A tryptophan on a helix, flanked by glutamates, glutamines and a leucine, is the landmark of this site on an RTX toxin-activating lysine-acyltransferase from Pseudomonadota. The binder is a nanobody. Every structure here is predicted, and every verdict on binding is inferred from those structures, with nothing measured.

Target: MKIENIDIISPELFPQETFNETEAFGALVWLWAVSPIYQHAGVQEAAVNILPVLKNGQFALFSSNGHPVAYCTWAYFDEETEWQYLQSNDVLRHSENWCSGNRMWLINWFAPFGDSRMMKRILVHLFPKREIRWLYHRGSEKGKRIMRFPALSKQ

Starting design: QVQLQESGGGLVQAGGSLRLSCAASGRTFNIRGMGWYRQAPGKERELVATIGRKGKTYYADSVRGRFTIARDNAKNTVYLQMNSLNPEDTAVYYCNALSYSDDGDDVTDYWGQGTQVTVSS

Computed backbone of the complex, before any changes:
Amino acid sequence: MKIENIDIISPELFPQETFNETEAFGALVWLWAVSPIYQHAGVQEAAVNILPVLKNGQFALFSSNGHPVAYCTWAYFDEETEWQYLQSNDVLRHSENWCSGNRMWLINWFAPFGDSRMMKRILVHLFPKREIRWLYHRGSEKGKRIMRFPALSKQ
Amino acid sequence: QVQLQESGGGLVQAGGSLRLSCAASGRTFNIRGMGWYRQAPGKERELVATIGRKGKTYYADSVRGRFTIARDNAKNTVYLQMNSLNPEDTAVYYCNALSYSDDGDDVTDYWGQGTQVTVSS
Repeated sequence: MKIENIDIISPELFPQETFNETEAFGALVWLWAVSPIYQHAGVQEAAVNILPVLKNGQFALFSSNGHPVAYCTWAYFDEETEWQYLQSNDVLRHSENWCSGNRMWLINWFAPFGDSRMMKRILVHLFPKREIRWLYHRGSEKGKRIMRFPALSKQ
Repeated sequence: QVQLQESGGGLVQAGGSLRLSCAASGRTFNIRGMGWYRQAPGKERELVATIGRKGKTYYADSVRGRFTIARDNAKNTVYLQMNSLNPEDTAVYYCNALSYSDDGDDVTDYWGQGTQVTVSS
């Protein structure tokens, strides 16, 4: 799919489109390699984190002019899996926890070239009626905050 | 605030069992998850097991099948039954409680003081 001149691969969002899993894996690993946070990760760590989302299709890979520029992943939690994730993200090592309920959570967010605004704009367009949650750690705070987008409540 | 009080640690032979307890007091209404972490000397604190208010459990791979977490919501108490202990289970075990703020947007971890578990050969 192409939106705002950005190519997007997402099996969940575009189920009629085919994609090459090996090429997607390579693109995601390449984004790891150029990210300051993950550039020192081993191949096995990358495989453990990337392969489950390639299999469940709960990702979006963004490419500009034929080059990978960013990706994100998401999970759908029930109430108790959300609580467990807030205690430890190790719960996502079990594939069943990626889709346990209807609460959408951003899990990974890779924007090594500064494309976060583009990613957010496109995701909001692709999930127009969906509350999206993510975890925020403030540098000066000891706690965690659940961020929500859009901030509008359906209640 | 939430206070956590642990008990049940000690010395045990390899293959033995221990049962840890942790009672929560204070503002317990907003506690959603409780669990156990452990820290061996020179290592980072690691998750052992968690249990939600409705009873969903998670176990680290290293303890799955040997440890059982249980929760008594009326007493705000979590238990860890540790069976088939081996020397690699030697650590300080910390009780943890996950509490939401009243508005539901802030999440705070509370920790106990820790209880030593030592497994000898």

Residues are numbered sequentially along each chain, without an antibody scheme. At the start, the binder's Arg32 (CDR1), Arg53 (CDR2), Leu98 and Tyr100 (both CDR3) gather around that tryptophan, target Trp83. Further along CDR3, Asp105 and Val107 pair their backbones with a positively charged target strand running from Lys144 to Arg148. Each design is made from, and compared with, the best design so far, and edited residues always belong to the binder.

What happens with serine in place of Gly104, a CDR3 residue that only brushes target Ile146 and Arg148?

Prediction: The modelled interface improves greatly, and the edit is kept. Ser104 makes a backbone hydrogen bond to target Arg148, although binder Lys54 and Lys56 lose their salt bridges. Serine is less flexible than glycine and may steady the loop beside the strand.

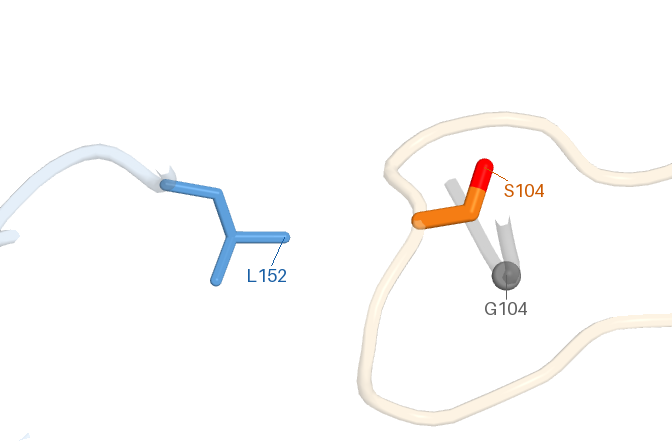
Serine (orange) in place of Gly104 (gray), with target Leu152 (blue). Each close-up shows one of several predicted models, with close polar atoms joined by dashes; only those that persist from model to model count as bonds in the text.

How does a design fare with glutamine in place of Gly52, glutamate in place of Leu98 and glutamine in place of Asp103? Leu98 rests against target Trp83, Leu86 and Gln87, while Gly52 grazes target Glu80 and Trp83, and Asp103 grazes target Leu152.

Prediction: It ranks far lower and cannot be placed reliably on the target. A charge in leucine's largely nonpolar niche is a plausible cause, but the edits cannot be separated.

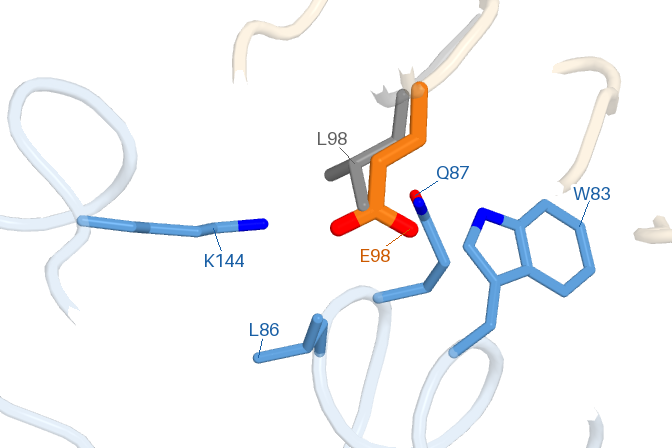
Glutamate in place of Leu98, overlaid on the earlier pose, with target Trp83, Leu86 and Gln87.

Binder Asp102 forms salt bridges with target Arg103 and Arg133, despite lying near the target's negative Glu82. What does tryptophan in place of Asp102 do?

Prediction: It is predicted to diminish binding sharply, leaving no convincing complex. A bulky neutral ring cannot form those salt bridges, which probably outweigh the nearby repulsion.

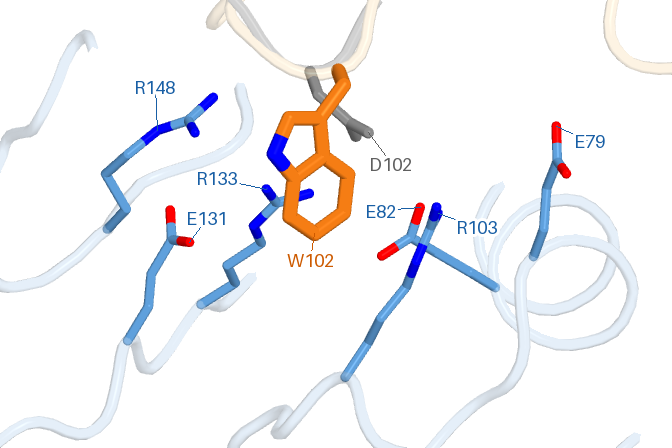
Tryptophan in place of Asp102, with target Glu82, Arg103 and Arg133.

What about glutamate in place of Val107, which lies against Lys144 and Ile146 on the target strand?

Prediction: The design underperforms badly in silico, and its placement is uncertain. A neighbouring lysine might seem to invite an acid, but valine probably fits against the hydrocarbon parts of both residues, where shielding a charge from water is costly.

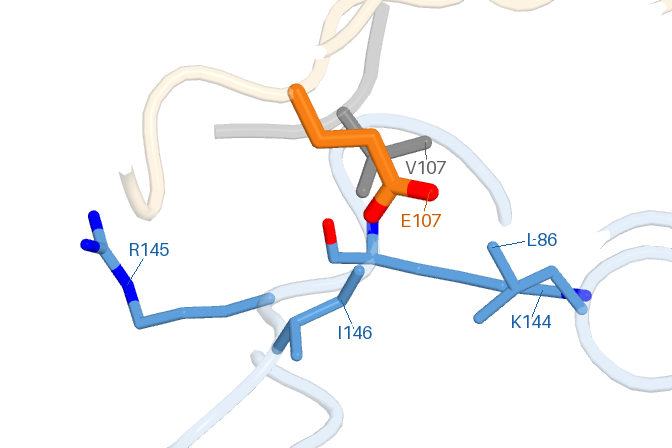
Glutamate in place of Val107, with target Leu86, Lys144, Arg145 and Ile146.

Consider proline in place of Gly33, threonine in place of Tyr58 and threonine in place of Asp105. Gly33 skims target Trp83, Tyr58 leans on target Asp90, and Asp105 pairs backbones with target Ile146 while forming salt bridges to target Arg145 and Arg148. What follows?

Prediction: This design ranks much lower, with no trustworthy pose. Proline may distort CDR1, and the threonines remove a ring and a charge, so any of the edits could be responsible.

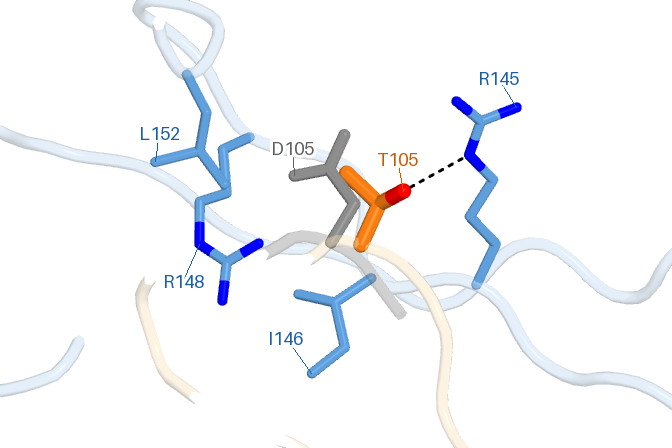
Threonine in place of Asp105, with target Arg145, Ile146 and Arg148.

What if valine in place of Met34, which hardly reaches target Trp83, accompanies glutamate in place of Val107, the partner of target Lys144 and Ile146?

Prediction: The pair is predicted to diminish binding greatly, and no dependable pose emerges. Glutamate does this alone, so little can be learned about position 34.

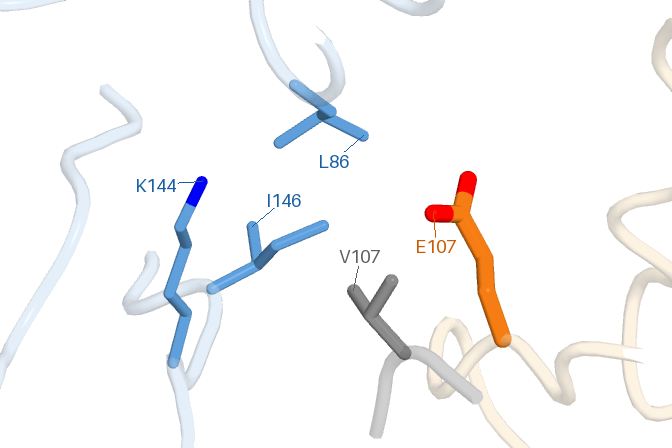
Glutamate in place of Val107, with target Leu86, Lys144 and Ile146.

Binder Thr50, in CDR2, now sits against target Trp83, and Val107 still meets target Lys144 and Ile146. How do aspartate in place of Thr50 and asparagine in place of Val107 compare?

Prediction: They rank far lower, without a credible docking arrangement. Both put more polar groups against nonpolar surfaces, though neither is tested alone.

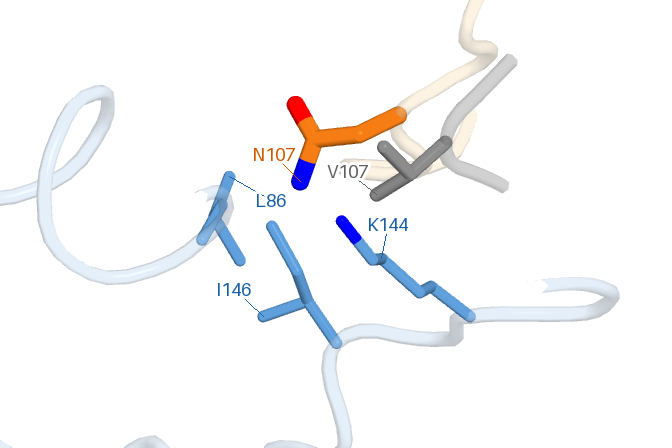
Asparagine in place of Val107, overlaid on the earlier pose, with target Leu86, Lys144 and Ile146.

What comes of tyrosine in place of Arg32, arginine in place of Tyr58 and glutamate in place of Leu98? Arg32 contacts target Trp83 and lies near target Arg103, Tyr58 contacts target Asp90, and Leu98 covers target Trp83, Leu86 and Gln87.

Prediction: In silico the design underperforms by a wide margin, and its pose is unresolved. The recurrence of Glu98 adds to the suspicion against a charge there without proving it.

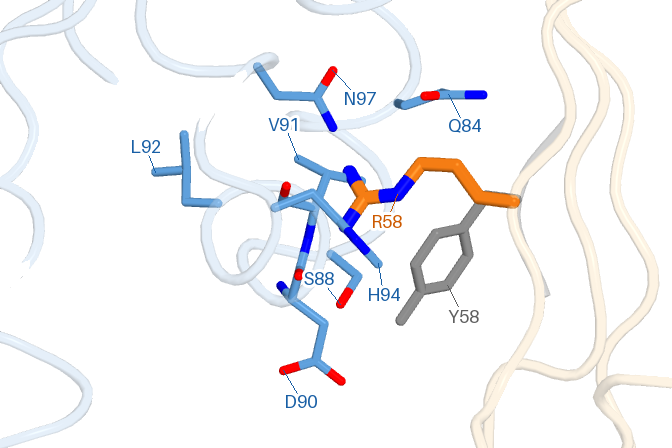
Arginine in place of Tyr58, overlaid on the earlier pose, with target Asp90, Val91 and His94.

Take lysine in place of Arg53, leucine in place of Lys54 and serine in place of Tyr100. Arg53 brushes target Glu80, which Lys54 holds through packing and a backbone hydrogen bond. Tyr100 hydrogen-bonds to target Glu82 and nestles among it and target Trp83, Leu86 and Ile146. What is the effect?

Prediction: The modelled interface deteriorates. Lys53 and Leu54 preserve their predecessors' contacts, whereas Ser100 retains only target Trp83. Losing a ring that spans helix and strand is the likeliest explanation, though it is not isolated.

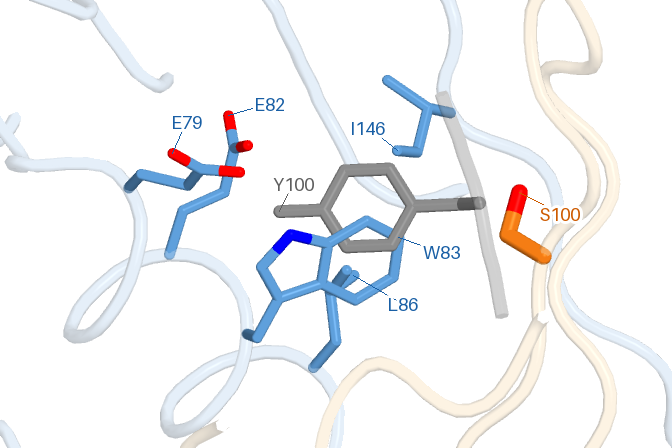
Serine in place of Tyr100, with target Glu82, Trp83, Leu86 and Ile146.

Binder Asn96, at the base of CDR3, has only a glancing contact with target Gln87. What does proline in place of Asn96 bring?

Prediction: The design ranks lower. Pro96 has no lasting target contact, and binder Asp109 loses its salt bridge to target Lys144. Proline lacks a backbone amide hydrogen and may disturb the stem that positions the loop.

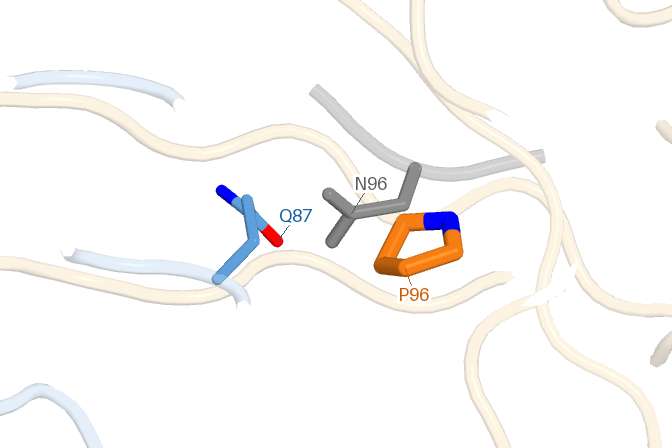
Proline in place of Asn96, with target Gln87.

How does the binder respond to arginine in place of Gly33, at the edge of target Trp83?

Prediction: The edit is predicted to diminish binding severely, and the nanobody finds no reliable placement. Glycine's faint contact may conceal a tight space with no room for a long side chain.

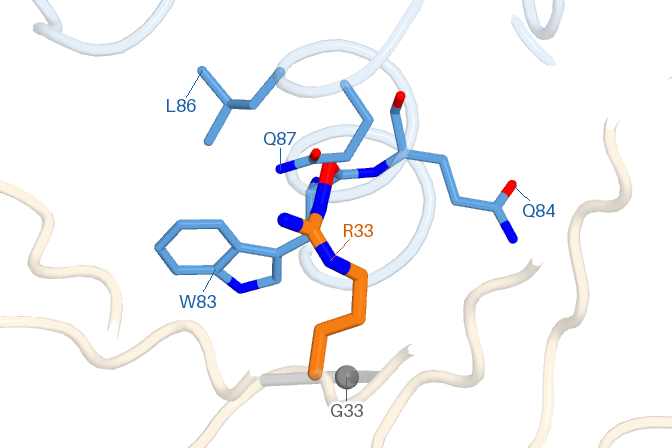
Arginine in place of Gly33, with target Trp83, Gln84, Leu86 and Gln87.

What results from arginine in place of Lys56 and lysine in place of Asp105? Lys56 lies along target Glu80 and Gln84, hydrogen-bonding to target Glu80 and Asn97. Asp105 has salt bridges to target Arg145 and Arg148 and pairs backbones with target Ile146.

Prediction: This design outperforms the best design so far in silico, and both edits carry forward. Arg56 keeps lysine's contacts and adds a hydrogen bond to target Thr81. Lys105 loses the salt bridges but keeps the backbone pairing and lies against target Met147 and Arg145, despite the latter's like charge. Either edit could supply the gain, but the acid at 105 appears dispensable.

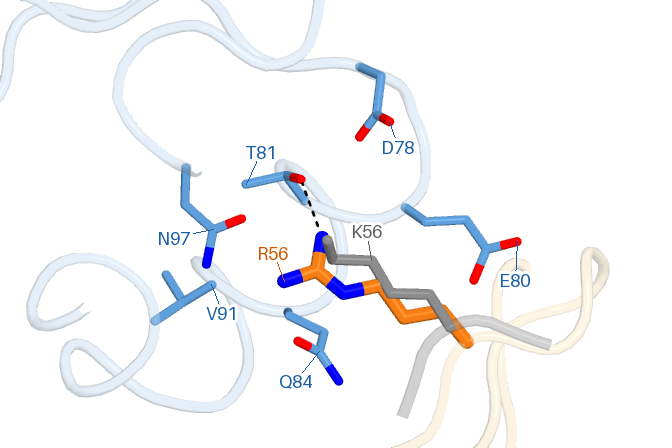
Arginine in place of Lys56, with target Glu80, Thr81, Gln84 and Asn97.

Suppose the edits are serine in place of Gly55, threonine in place of Ser104 and glutamate in place of Asp106. Gly55 grazes target Glu80, Ser104 has its backbone hydrogen bond to target Arg148, and Asp106 forms a salt bridge with target Arg145. Where does this design rank?

Prediction: It ranks far lower. The pose shifts, Thr104 loses the hydrogen bond, and binder Thr50 leaves target Trp83. Ser55 adds nothing new, while Glu106 bridges to both target Arg138 and Arg145. The extra salt bridge apparently cannot offset the altered fit, whichever edit causes it.

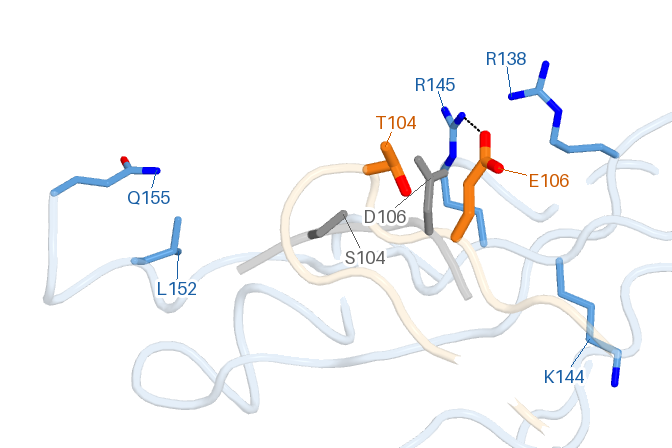
Glutamate in place of Asp106 and threonine in place of Ser104, with target Arg138 and Arg145.

What about tyrosine in place of Leu98, which currently touches target Trp83 and Leu86?

Prediction: The modelled interface deteriorates. Tyr98 keeps both partners, reaches target Gln87 and hydrogen-bonds to target Lys144, so its contacts do not explain the result. The larger, more polar ring may simply fit less comfortably.

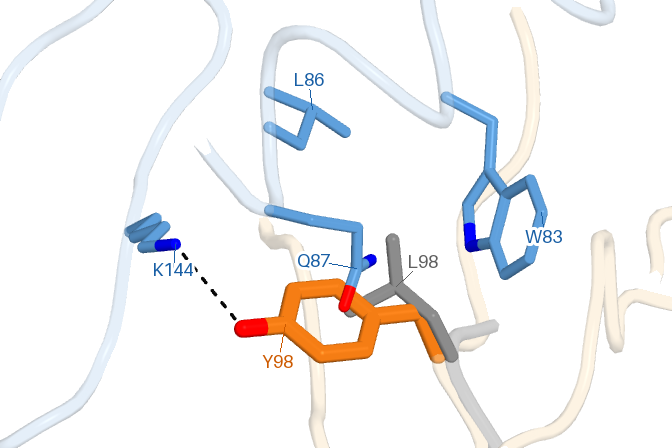
Tyrosine in place of Leu98, with target Trp83, Leu86, Gln87 and Lys144.

Binder Lys54 rests on target Glu80 and makes a backbone hydrogen bond to it. What does arginine in place of Lys54 do?

Prediction: It underperforms in silico. Arg54 makes the same contacts, and binder Arg56 even gains a salt bridge to target Asp78, leaving the cause unclear.

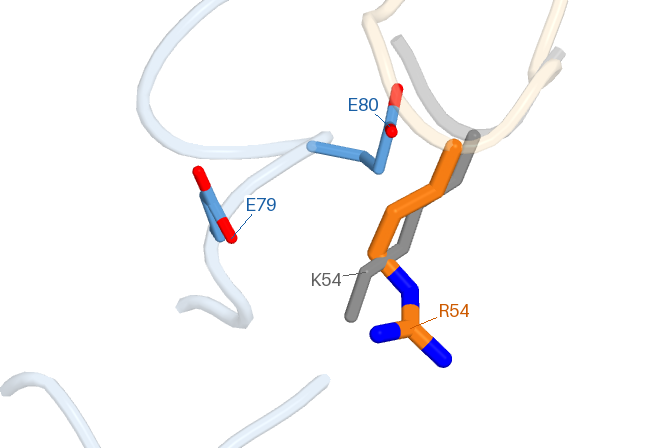
Arginine in place of Lys54, with target Glu79 and Glu80.

How do asparagine in place of Thr50, valine in place of Ile51 and serine in place of Lys105 fare together? Thr50 sits against target Trp83, which Ile51 only skims. Lys105 touches target Met147 and the like-charged Arg145, and pairs backbones with target Ile146.

Prediction: They are predicted to boost binding, and all are kept. Asn50 and Val51 maintain the earlier contacts, while Ser105 keeps the pairing and adds a hydrogen bond to the backbone of target Ile146. Binder Asn96 and Leu98 also engage target Gln87. Serine's extra bond and the relief of repulsion may help, but its share is not isolated.

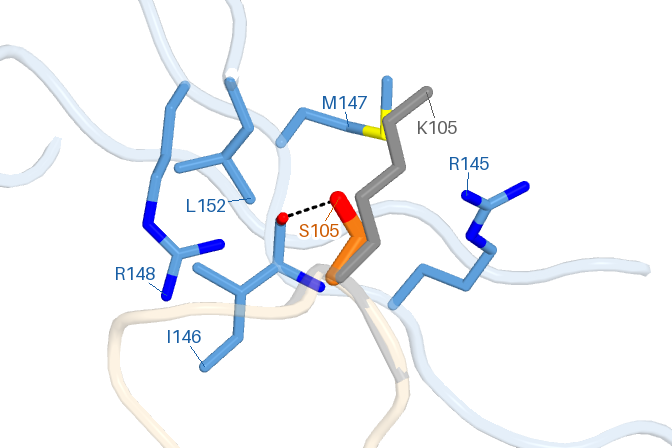
Serine in place of Lys105, with target Arg145, Ile146 and Met147.

On this new background, binder Gly33 still only brushes target Trp83. What does arginine in place of Gly33 do here?

Prediction: Again it ranks far lower, with no believable pose. The repeat suggests a local need for glycine's small size or backbone freedom.

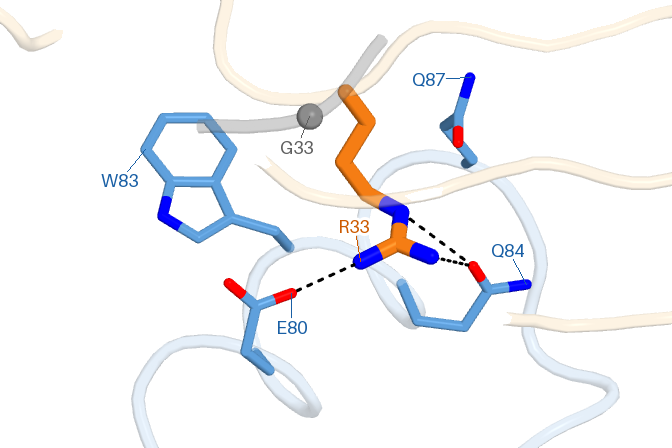
Arginine in place of Gly33, with target Glu80, Trp83, Gln84 and Gln87.

What happens with isoleucine in place of Val51, which scarcely meets target Trp83, and tyrosine in place of Lys54, which lies against target Glu80?

Prediction: The modelled interface deteriorates greatly. Ile51 stays marginal, and Tyr54 keeps the packing and adds a backbone hydrogen bond to target Glu80. However, binder Tyr100 no longer rests on target Trp83, nor binder Arg56 on target Thr81. Since earlier designs accommodate Ile51, losing lysine beside an acidic patch is the stronger suspect, though unproven.

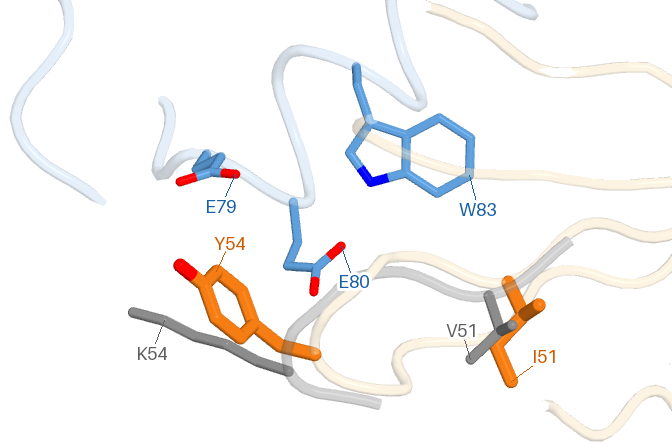
Tyrosine in place of Lys54 and isoleucine in place of Val51, with target Glu79, Glu80 and Trp83.

The best design overall carries Asn50, Val51, Arg56, Ser104 and Ser105. It ranks far higher than the start, and its interface is predicted with moderate confidence.

Final design: QVQLQESGGGLVQAGGSLRLSCAASGRTFNIRGMGWYRQAPGKERELVANVGRKGRTYYADSVRGRFTIARDNAKNTVYLQMNSLNPEDTAVYYCNALSYSDDSSDVTDYWGQGTQVTVSS

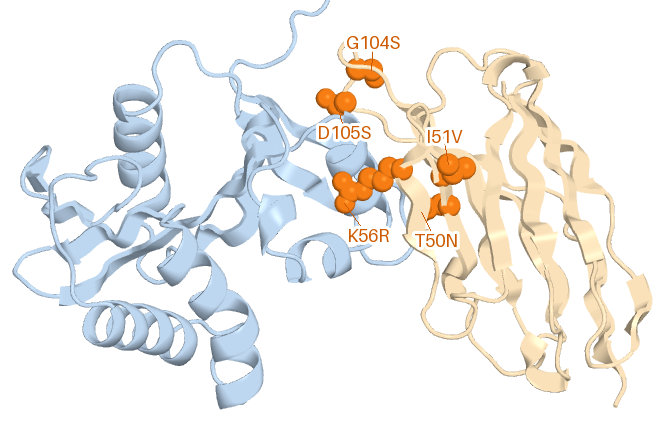
The final complex, with the target pale blue, the binder pale orange and side chains that differ from the start as orange spheres.

Against this target, the predictions favor covering Trp83 and Leu86 with the binder's aliphatic Leu98 and aromatic Tyr100, with nonpolar Val107 extending that surface to the strand. Along the strand they favor backbone hydrogen bonds and small polar residues: serine at binder position 104, the only gain traced to a single edit, and, less certainly, serine at 105. Binder Asp102 is best left facing target Arg103 and Arg133, while binder Asp106 and Asp109 pair with target Arg145 and Lys144. Around target Glu80, the favored design has lysine at 54 and arginine at 56.

The predictions argue against arginine at binder positions 33 and 54, proline at 96, tyrosine at 98, tryptophan at 102 and glutamate at 107. Combined edits also cast doubt on a charge at 98 and a small residue at 100. Added contacts alone do not reliably raise a design's rank, so preserving the fit around target Trp83 and the neighbouring strand appears to come first.